# Mutating an antibody Fv against a plant lectin domain

The target is the SUEL-type lectin domain of beta-galactosidase 13 from Arabidopsis thaliana.

Target sequence: DDVHLTANLKCSGTKKISAVEFASFGNPNGTCGNFTLGSCNAPVSKKVVEKYCLGKAECVIPVNKSTFEQDKKDSCPKVEKKLAVQVKCG

Starting Fv sequence: VH: QVQLVQSGAEVKKPGSSVKVSCKASGYTFTDHGISWVRQAPGQGLEYLGIISPYNGNTNYNEKFKGRVTITADKSTSTAYMELSSLRSEDTAVYYCARDNDRDISGLINLRVWGQGTMVTVSS VL: DVVMTQSPLSLPVTLGQPASISCRSSQSLDDSDGYALVYWFQQRPGQSPRRLIYEVSDRSSGVPDRFSGSGSGTDFTLKISRVEAEDVGVYYCMQDSVRGPTFGQGTKLEIK

In silico complex, binder last:
Amino acid sequence: DDVHLTANLKCSGTKKISAVEFASFGNPNGTCGNFTLGSCNAPVSKKVVEKYCLGKAECVIPVNKSTFEQDKKDSCPKVEKKLAVQVKCG
Amino acid sequence: QVQLVQSGAEVKKPGSSVKVSCKASGYTFTDHGISWVRQAPGQGLEYLGIISPYNGNTNYNEKFKGRVTITADKSTSTAYMELSSLRSEDTAVYYCARDNDRDISGLINLRVWGQGTMVTVSS
Amino acid sequence: DVVMTQSPLSLPVTLGQPASISCRSSQSLDDSDGYALVYWFQQRPGQSPRRLIYEVSDRSSGVPDRFSGSGSGTDFTLKISRVEAEDVGVYYCMQDSVRGPTFGQGTKLEIK
């Protein structure tokens, strides 16, 4: 639960992250450009990523429960959680 | 168990500074941000700012920028809030509260609060 | 800056009756998925604030289920289904969806 996983996002050149197009902490499916929600998703995922990343050239998001799940009971305790994020640079 | 214990009440003159301490225990100090909130007598809550003890980064409420300084001492697991150029309107109870986010970029949690420190500014 | 406006500011309630506190923001707090970061705090006389509700409707651990939160957009509500003597205090909403935390001015709940 204190694994050192992070999601590192960086825009090229002088561009900054202008929008979060997809965000899901849980068991999302797919790859870049084709992400879809799985059966387990923290509903606050987009807000969290926005707080870390909007307006920045780069951001580092901790991929763990404490970042995405406040006091909420873990409804998916057997699911290995991961984060899928897609942003728009501009 | 998680606890935040604050320093005792202070009486200050206008124009001076006050520094309130908040000692944390029951968890890894550098894993969580520390926020500061105040409450003037008979008034509501007002957010002052937050520090990450991990990296020292801060975010301040613009109303107080330039007068408030929030710091943290990893070796004593203690956060501090200093407010300068005190006025009578700064008379308030000052609270520290623990955030869930280490880097202070994410969600504000405010579940664990210190007991409060009364700061009275009078001439 | 987002302004959070509570109503009523003073709420006398008969023991055992429901109570409802409204909090309105100066702009929508919803993201594109309809999700908002709105919190409710209770401050009993002489005590530190206590978080009751986070993320609009989720109760903090140890908070009785007679407390419920709801709302979206600019309008958010805290309801107490049956007020008990221990519920006396001041209630604050707070938002963290748009530019830092902003509190409402508070609603003082009293038993009449």

All structures, and all verdicts on whether a mutation strengthens, weakens or maintains binding, are computed rather than measured.

## The light-chain loops and the target's lysines

Against the starting design, the mutant H:I108K/L:D96W is predicted to lose heavily on binding. (H: and L: mark the binder's heavy and light chains, target residues have no prefix, and each chain is numbered sequentially.) Originally, L:Asp96 in CDR-L3 holds Lys51 through a salt bridge and a backbone hydrogen bond, while H:Ile108 in CDR-H3 only grazes Gln70. The mutant cannot be placed reliably, but removing an acid and adding a base plausibly suits this lysine-rich surface poorly. The starting design remains the parent, meaning the best so far and the basis of the next mutant.

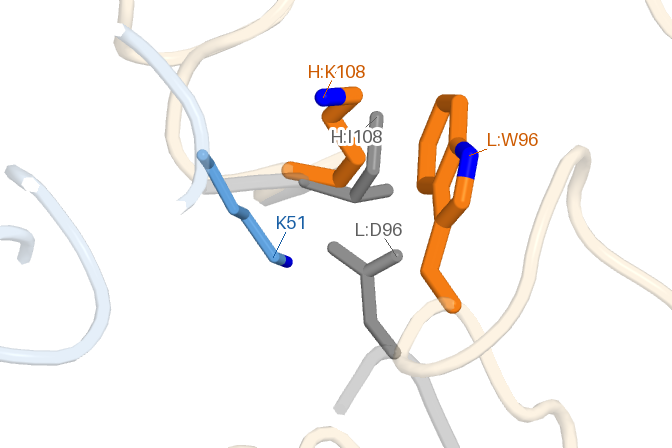
L:D96W and H:I108K are shown with Lys51, old side chains in gray, new ones in orange and the target in blue. Throughout, dashed lines are the polar contacts of just the one model drawn; the text counts only contacts that most of the models share.

The binder is altered by L:D31Q, and its predicted grip loosens. L:Asp31 in CDR-L1 rests against Lys47, whereas glutamine finds no lasting partner. Next door, L:Ser32 rearranges its hydrogen bonds and L:Asp33 loses its salt bridge to Lys46. The negative charge may help align the loop with these helical lysines.

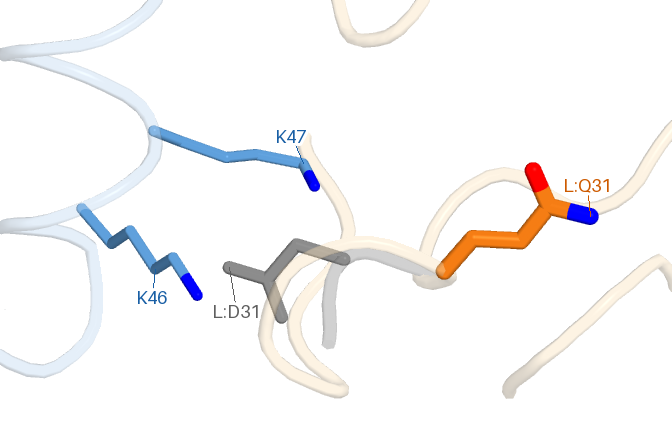
L:D31Q is shown with Lys46 and Lys47.

With H:S105V/L:D31Q/L:L37W/L:S60H in place, the target is expected to be engaged far less well than by the parent. There, H:Ser105 lies against Tyr52, L:Leu37 covers Val44 and Lys47, and L:Ser60 has no stable contact. The mutant yields no trustworthy structure. It repeats the unfavorable glutamine, and tryptophan may crowd the helix, but the effects cannot be separated.

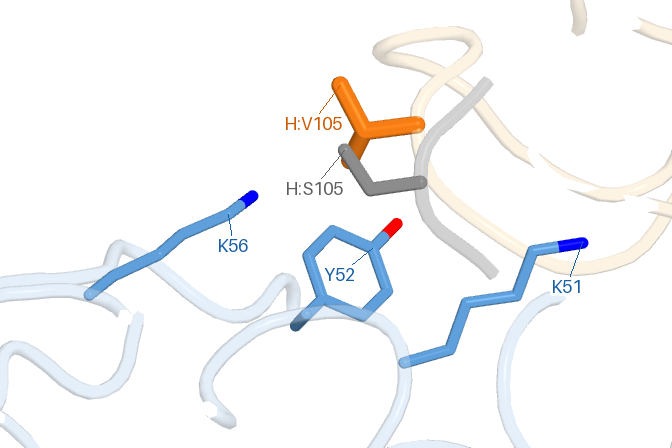
H:S105V is shown with Lys51, Tyr52 and Lys56.

## CDR-H3 between Tyr52 and Gln70

The complex bearing H:S105L/H:G106Y/H:R111K/L:D58Y is likely looser than the parent's. H:Tyr106 spreads over Lys51 and Tyr52, which glycine hardly reached, and hydrogen-bonds to Lys56, while H:Lys111 preserves the salt bridge to Asp71. However, H:Leu105 draws away from Tyr52, and L:Tyr58 touches Lys72 without the aspartate's salt bridge. The added aromatic surface apparently fails to repay such losses.

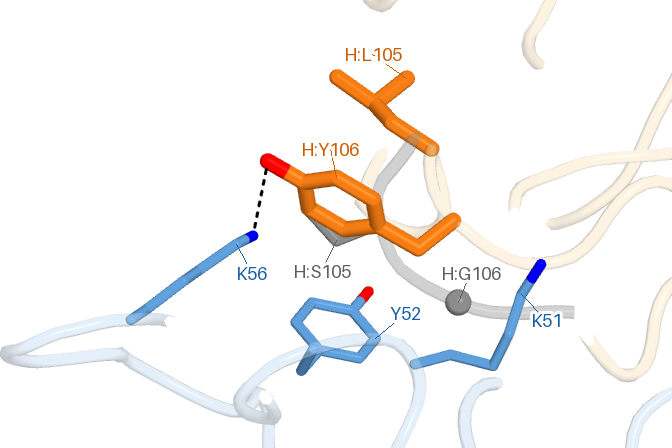
H:G106Y and H:S105L are shown with Lys51, Tyr52 and Lys56.

If H:D31R/H:N100Q/H:D101V/H:L107E is applied, binding is predicted to fall steeply. No dependable pose emerges, so the clues come from the parent, where H:Asp31 has no steady partner, H:Asn100 hydrogen-bonds to the Ser66 backbone and H:Asp101 to Tyr52. H:Leu107 nestles against Val48, Lys51 and Gln70. Valine cannot keep the side-chain bond to Tyr52, and burying a glutamate beside Val48 would probably be costly.

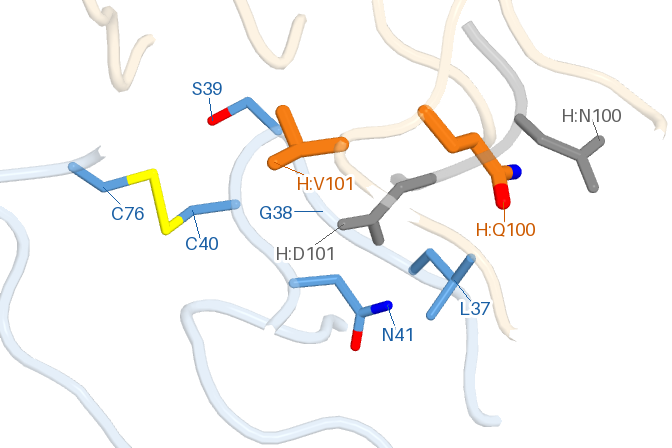
H:D101V and H:N100Q are shown with target residues Leu37 to Asn41 and Cys76, the parent overlaid on the new pose.

The mutant H:N100Y/H:D101F/H:S105L/H:L107I shows a loss in computed affinity. H:Tyr100 keeps the bond to the Ser66 backbone and adds one to that of Glu69, but the pose shifts. H:Phe101 leaves Tyr52 for Gln70, H:Leu105 disengages, and H:Ile107 moves toward Val44 and Lys47. The salt bridge from L:Asp33 to Lys46 also disappears, suggesting that reshaping CDR-H3 can disturb the light chain's fit.

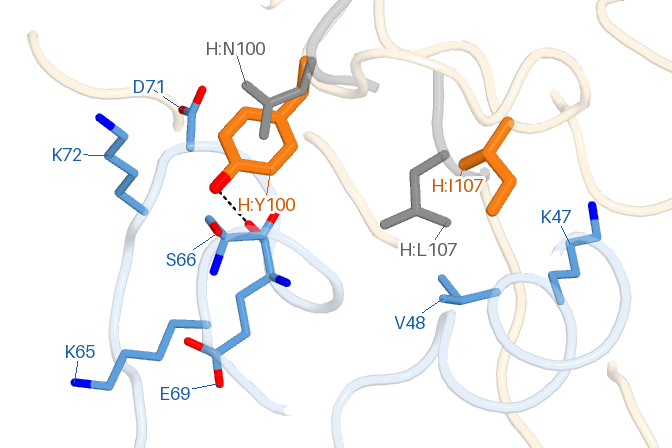
H:N100Y and H:L107I are shown with Lys47, Val48, Ser66, Glu69 and Lys72, the parent overlaid on the new pose.

Against the parent, still the starting design, H:N100H/L:D96E likely wins on binding. H:His100 retains the hydrogen bond to the Ser66 backbone and also leans on Gln70. L:Glu96 gives up its backbone bond to Lys51 but keeps the salt bridge, which its longer side chain may form more comfortably. Meanwhile H:Asp103 takes over the bond to Tyr52 as H:Asp101 turns to Thr67. Neither mutation can be credited alone, and both pass into the new parent.

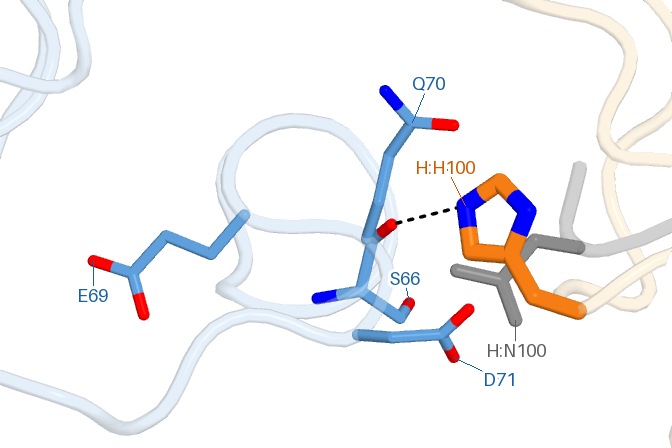
H:N100H is shown with Ser66, Glu69, Gln70 and Asp71.

## The Pro43–Val44 patch and the tip of CDR-H3

Altering the binder by H:S105G/L:Y35F leaves its predicted grip about as it was. L:Phe35 in CDR-L1 covers Pro43 and Val44 just as tyrosine does, so the hydroxyl seems dispensable on this nonpolar patch. H:Gly105 loses most of serine's contact with Tyr52, perhaps offset by a new hydrogen bond to that residue from the H:Gly106 backbone. The parent is retained.

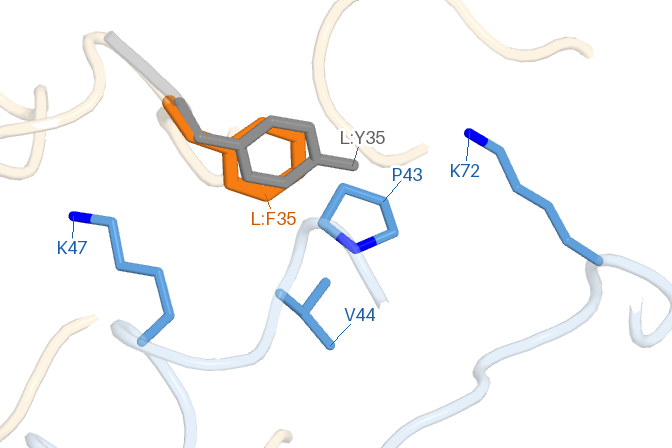
L:Y35F is shown with Pro43, Val44, Lys47 and Lys72.

With H:Y54A/H:D103W in place, modelled binding is weaker than the parent's. Neither H:Tyr54 in CDR-H2 nor its replacement holds the target steadily. H:Trp103 settles against Pro62, abandoning the aspartate's contact and hydrogen bond with Tyr52, and H:Asn109 loses its bond to Gln70. These polar losses may explain the result, although an indirect effect of the alanine is possible.

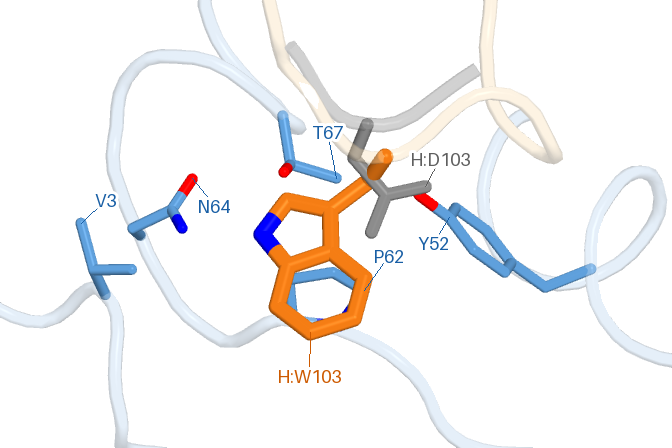
H:D103W is shown with Val3, Tyr52, Pro62, Asn64 and Thr67.

The complex bearing H:H100N/H:N109S/L:Y35F/L:S97D is likely tighter than the parent's. The restored H:Asn100 still bonds to the Ser66 backbone. H:Ser109 keeps asparagine's hydrogen bond to Gln70, though not that to Asp71, and L:Phe35 now reaches Lys47 as well as Pro43 and Val44. L:Asp97 makes a backbone hydrogen bond to Lys51, which serine only brushed, and its charge may complement the lysines. Elsewhere, H:Ser105 gains a bond to Lys56. No single cause is isolated, and the whole mutant becomes the parent.

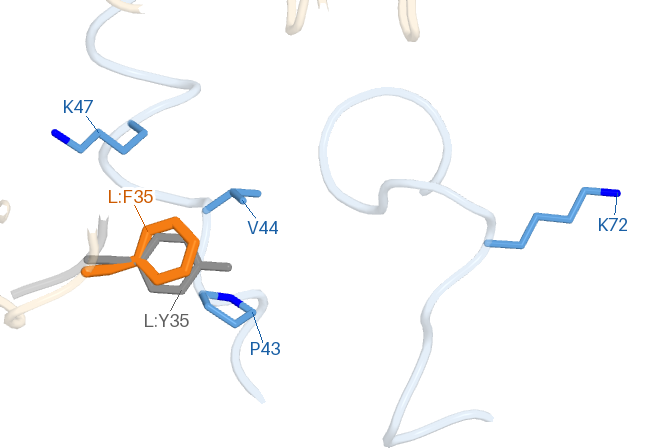
L:Y35F is shown with the target's Pro43, Val44, Lys47 and Lys72.

If H:G106Y/H:S109T is applied, binding is expected to drop sharply. H:Tyr106 engages Lys51 more closely than glycine does, but its neighbor H:Ser105 loses both Tyr52 and Lys56, and H:Asp103 slips off Tyr52. H:Thr109 touches Gln70 without serine's hydrogen bond. The ring may distort the loop tip, or threonine's branching may misdirect its hydroxyl.

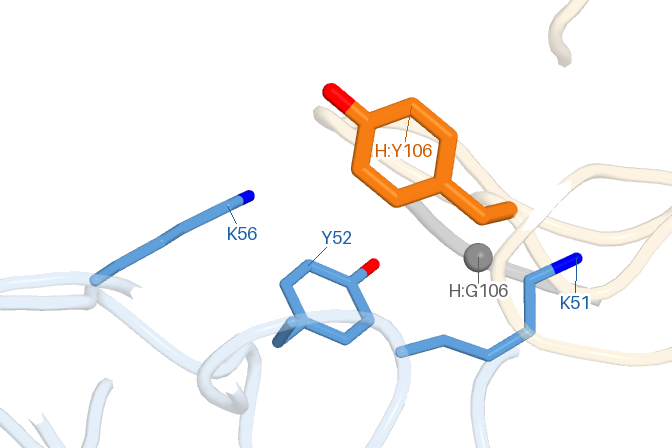
H:G106Y is shown with Lys51, Tyr52 and Lys56.

The mutant H:D101S/L:D97S shows essentially no change in computed affinity. H:Ser101 lets go of the hydrogen bond to Tyr52, but H:Asp103 supplies one instead. L:Ser97 keeps the backbone bond to Lys51, which requires no carboxylate. Both acids thus appear replaceable by a small polar residue, at least together, and the parent stays unchanged.

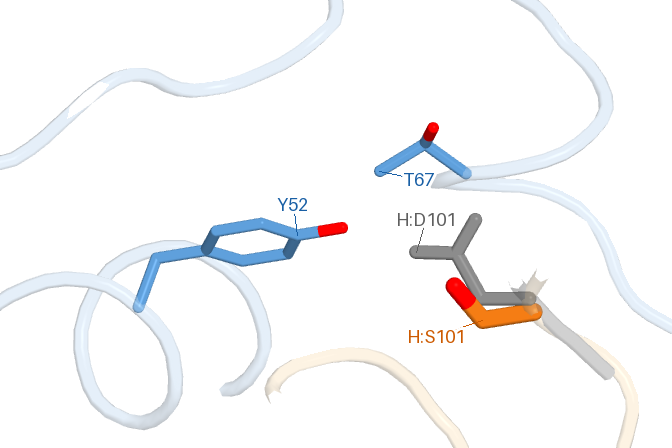
H:D101S is shown with Tyr52 and Thr67.

## The flanks of CDR-H3 and their light-chain neighbors

Against the parent, H:R111F/L:S60R likely loses on binding by a wide margin. H:Phe111 still lies against Asp71 but cannot form arginine's salt bridge. L:Arg60 in CDR-L2, like the serine before it, scarcely reaches Asp71 and offers no substitute. The bonds from H:Ser109 to Gln70 and from L:Asp33 to Lys46 also vanish. A positive charge seems useful here only when placed to pair with the acid.

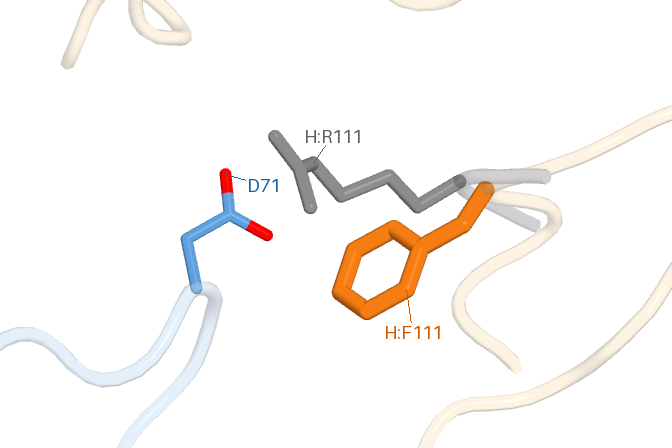
H:R111F is shown with Asp71.

The binder is altered by H:I108Q, and its predicted grip tightens. Both side chains make only glancing contact with Lys51, and a backbone hydrogen bond to that lysine passes from L:Asp97 to H:Gly106. These contacts do not clearly explain the gain; a neutral polar residue without β-branching may let the loop settle better. This mutant becomes the parent.

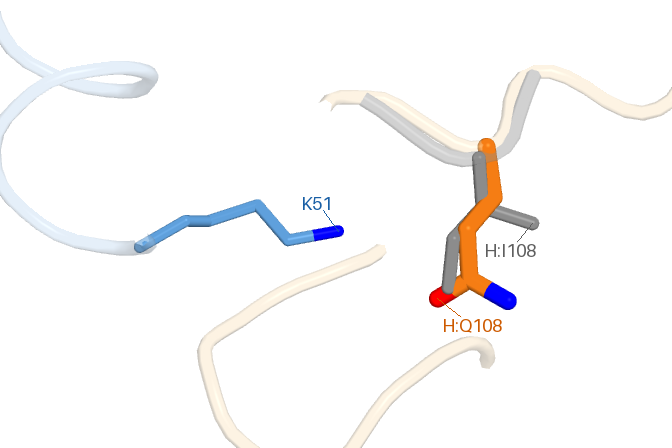
H:I108Q is shown with Lys51.

With H:D101S/H:S105P/L:E96D/L:D97S in place, the target is predicted to be held far more weakly than by the parent. H:Ser101 moves from Tyr52 to the Ser66 backbone, and L:Ser97 meets Lys47. H:Pro105 contacts Lys51 and Tyr52 but forfeits serine's bond to Lys56. L:Asp96 keeps the Lys51 salt bridge, while H:Ser109 loses its bond to Gln70. Because the two mutations to serine were tolerated in an earlier parent, suspicion falls on the rigid proline, the shorter acid or both.

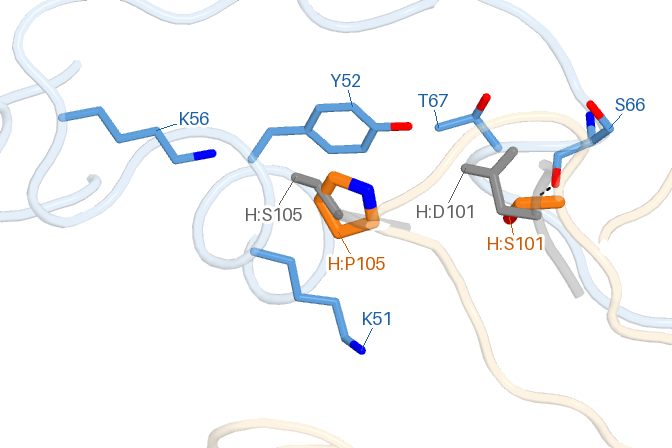
H:S105P and H:D101S are shown with Lys51, Tyr52, Lys56, Ser66 and Thr67.

The complex bearing H:N100F/H:S105L/H:L107I/L:F35Y is likely much looser than the parent's. H:Phe100 and H:Leu105 stay on the target but lack the hydrogen bonds to Ser66 and Lys56, respectively. H:Ile107 keeps Val44 and Val48 while losing Gln70, and L:Tyr35 loses Lys47. In addition, L:Tyr39 no longer bonds to Gln70, and L:Asp31 approaches the like charge of Glu50. Nonpolar contact appears to be a poor exchange for this polar network.

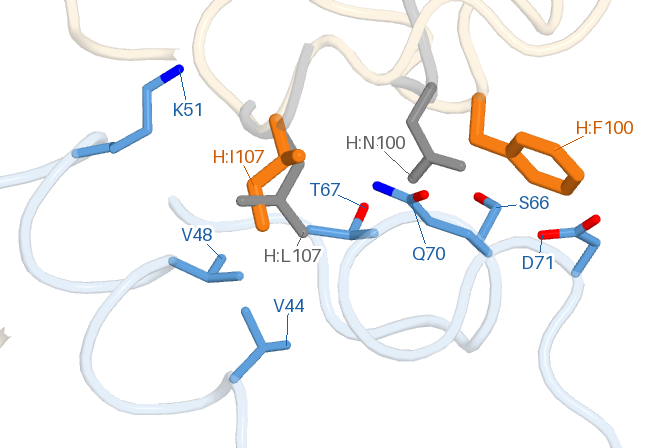
H:L107I and H:N100F are shown with Val44, Val48, Ser66, Gln70 and Asp71.

If H:D101L/L:D31Q is applied, computed binding goes down greatly. H:Leu101 trades the hydrogen bond to Tyr52 for contact with Ser66 and Thr67, while H:Asn100 loses its bond to Ser66 and H:Ser105 its bond to Lys56. L:Gln31 again has no stable partner, where aspartate rested on Lys46. The glutamine was unfavorable alone, and leucine probably adds to the cost by displacing CDR-H3.

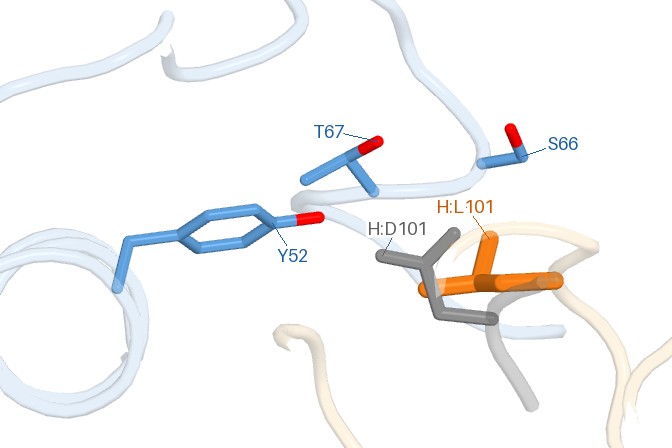
H:D101L is shown with Tyr52, Ser66 and Thr67.

## The interface as a whole

The best design is the parent established by H:I108Q. It differs from the start by H:I108Q/H:N109S/L:Y35F/L:D96E/L:S97D and is predicted to bind far better, through a confidently modelled interface.

Final Fv sequence: VH: QVQLVQSGAEVKKPGSSVKVSCKASGYTFTDHGISWVRQAPGQGLEYLGIISPYNGNTNYNEKFKGRVTITADKSTSTAYMELSSLRSEDTAVYYCARDNDRDISGLQSLRVWGQGTMVTVSS VL: DVVMTQSPLSLPVTLGQPASISCRSSQSLDDSDGFALVYWFQQRPGQSPRRLIYEVSDRSSGVPDRFSGSGSGTDFTLKISRVEAEDVGVYYCMQEDVRGPTFGQGTKLEIK

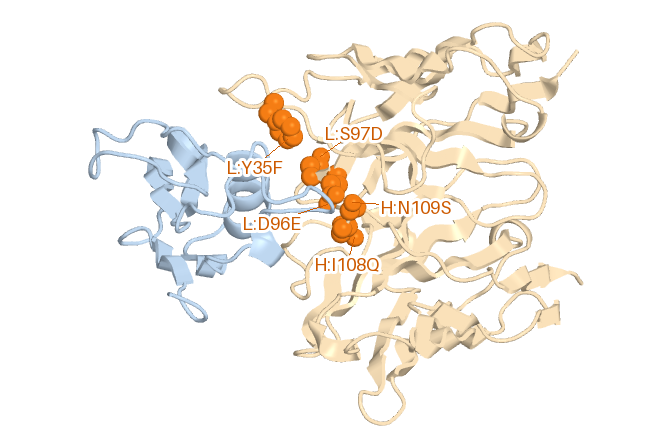
The final complex is shown with the target pale blue, the binder pale orange and side chains that differ from the start as orange spheres.

The predictions favor well-placed complementary charges. Acids face the helical lysines, with L:Asp31 and L:Asp33 at Lys46 and L:Glu96 at Lys51, while H:Arg111 and the framework residue L:Arg51 pair with Asp71. Nonpolar side chains are favored over Pro43, Val44 and Val48, where L:Phe35 and H:Leu107 sit.

Elsewhere, the models prefer compact hydrogen-bonding residues: H:Asn100, or histidine, at the Ser66 backbone; H:Asp101, H:Asp103 and H:Ser105 around Tyr52 and Lys56; and H:Ser109, joined by the larger L:Tyr39 and L:Glu55, at Gln70. They also favor flexible H:Gly106 and neutral, polar H:Gln108.

The predictions argue against neutralizing the charges that face the lysines or Asp71, and against putting bulky nonpolar or rigid residues in place of the small ones in CDR-H3. Most of this evidence comes from combined mutations, but such mutants repeatedly gain new contacts while losing polar bonds and predicted affinity.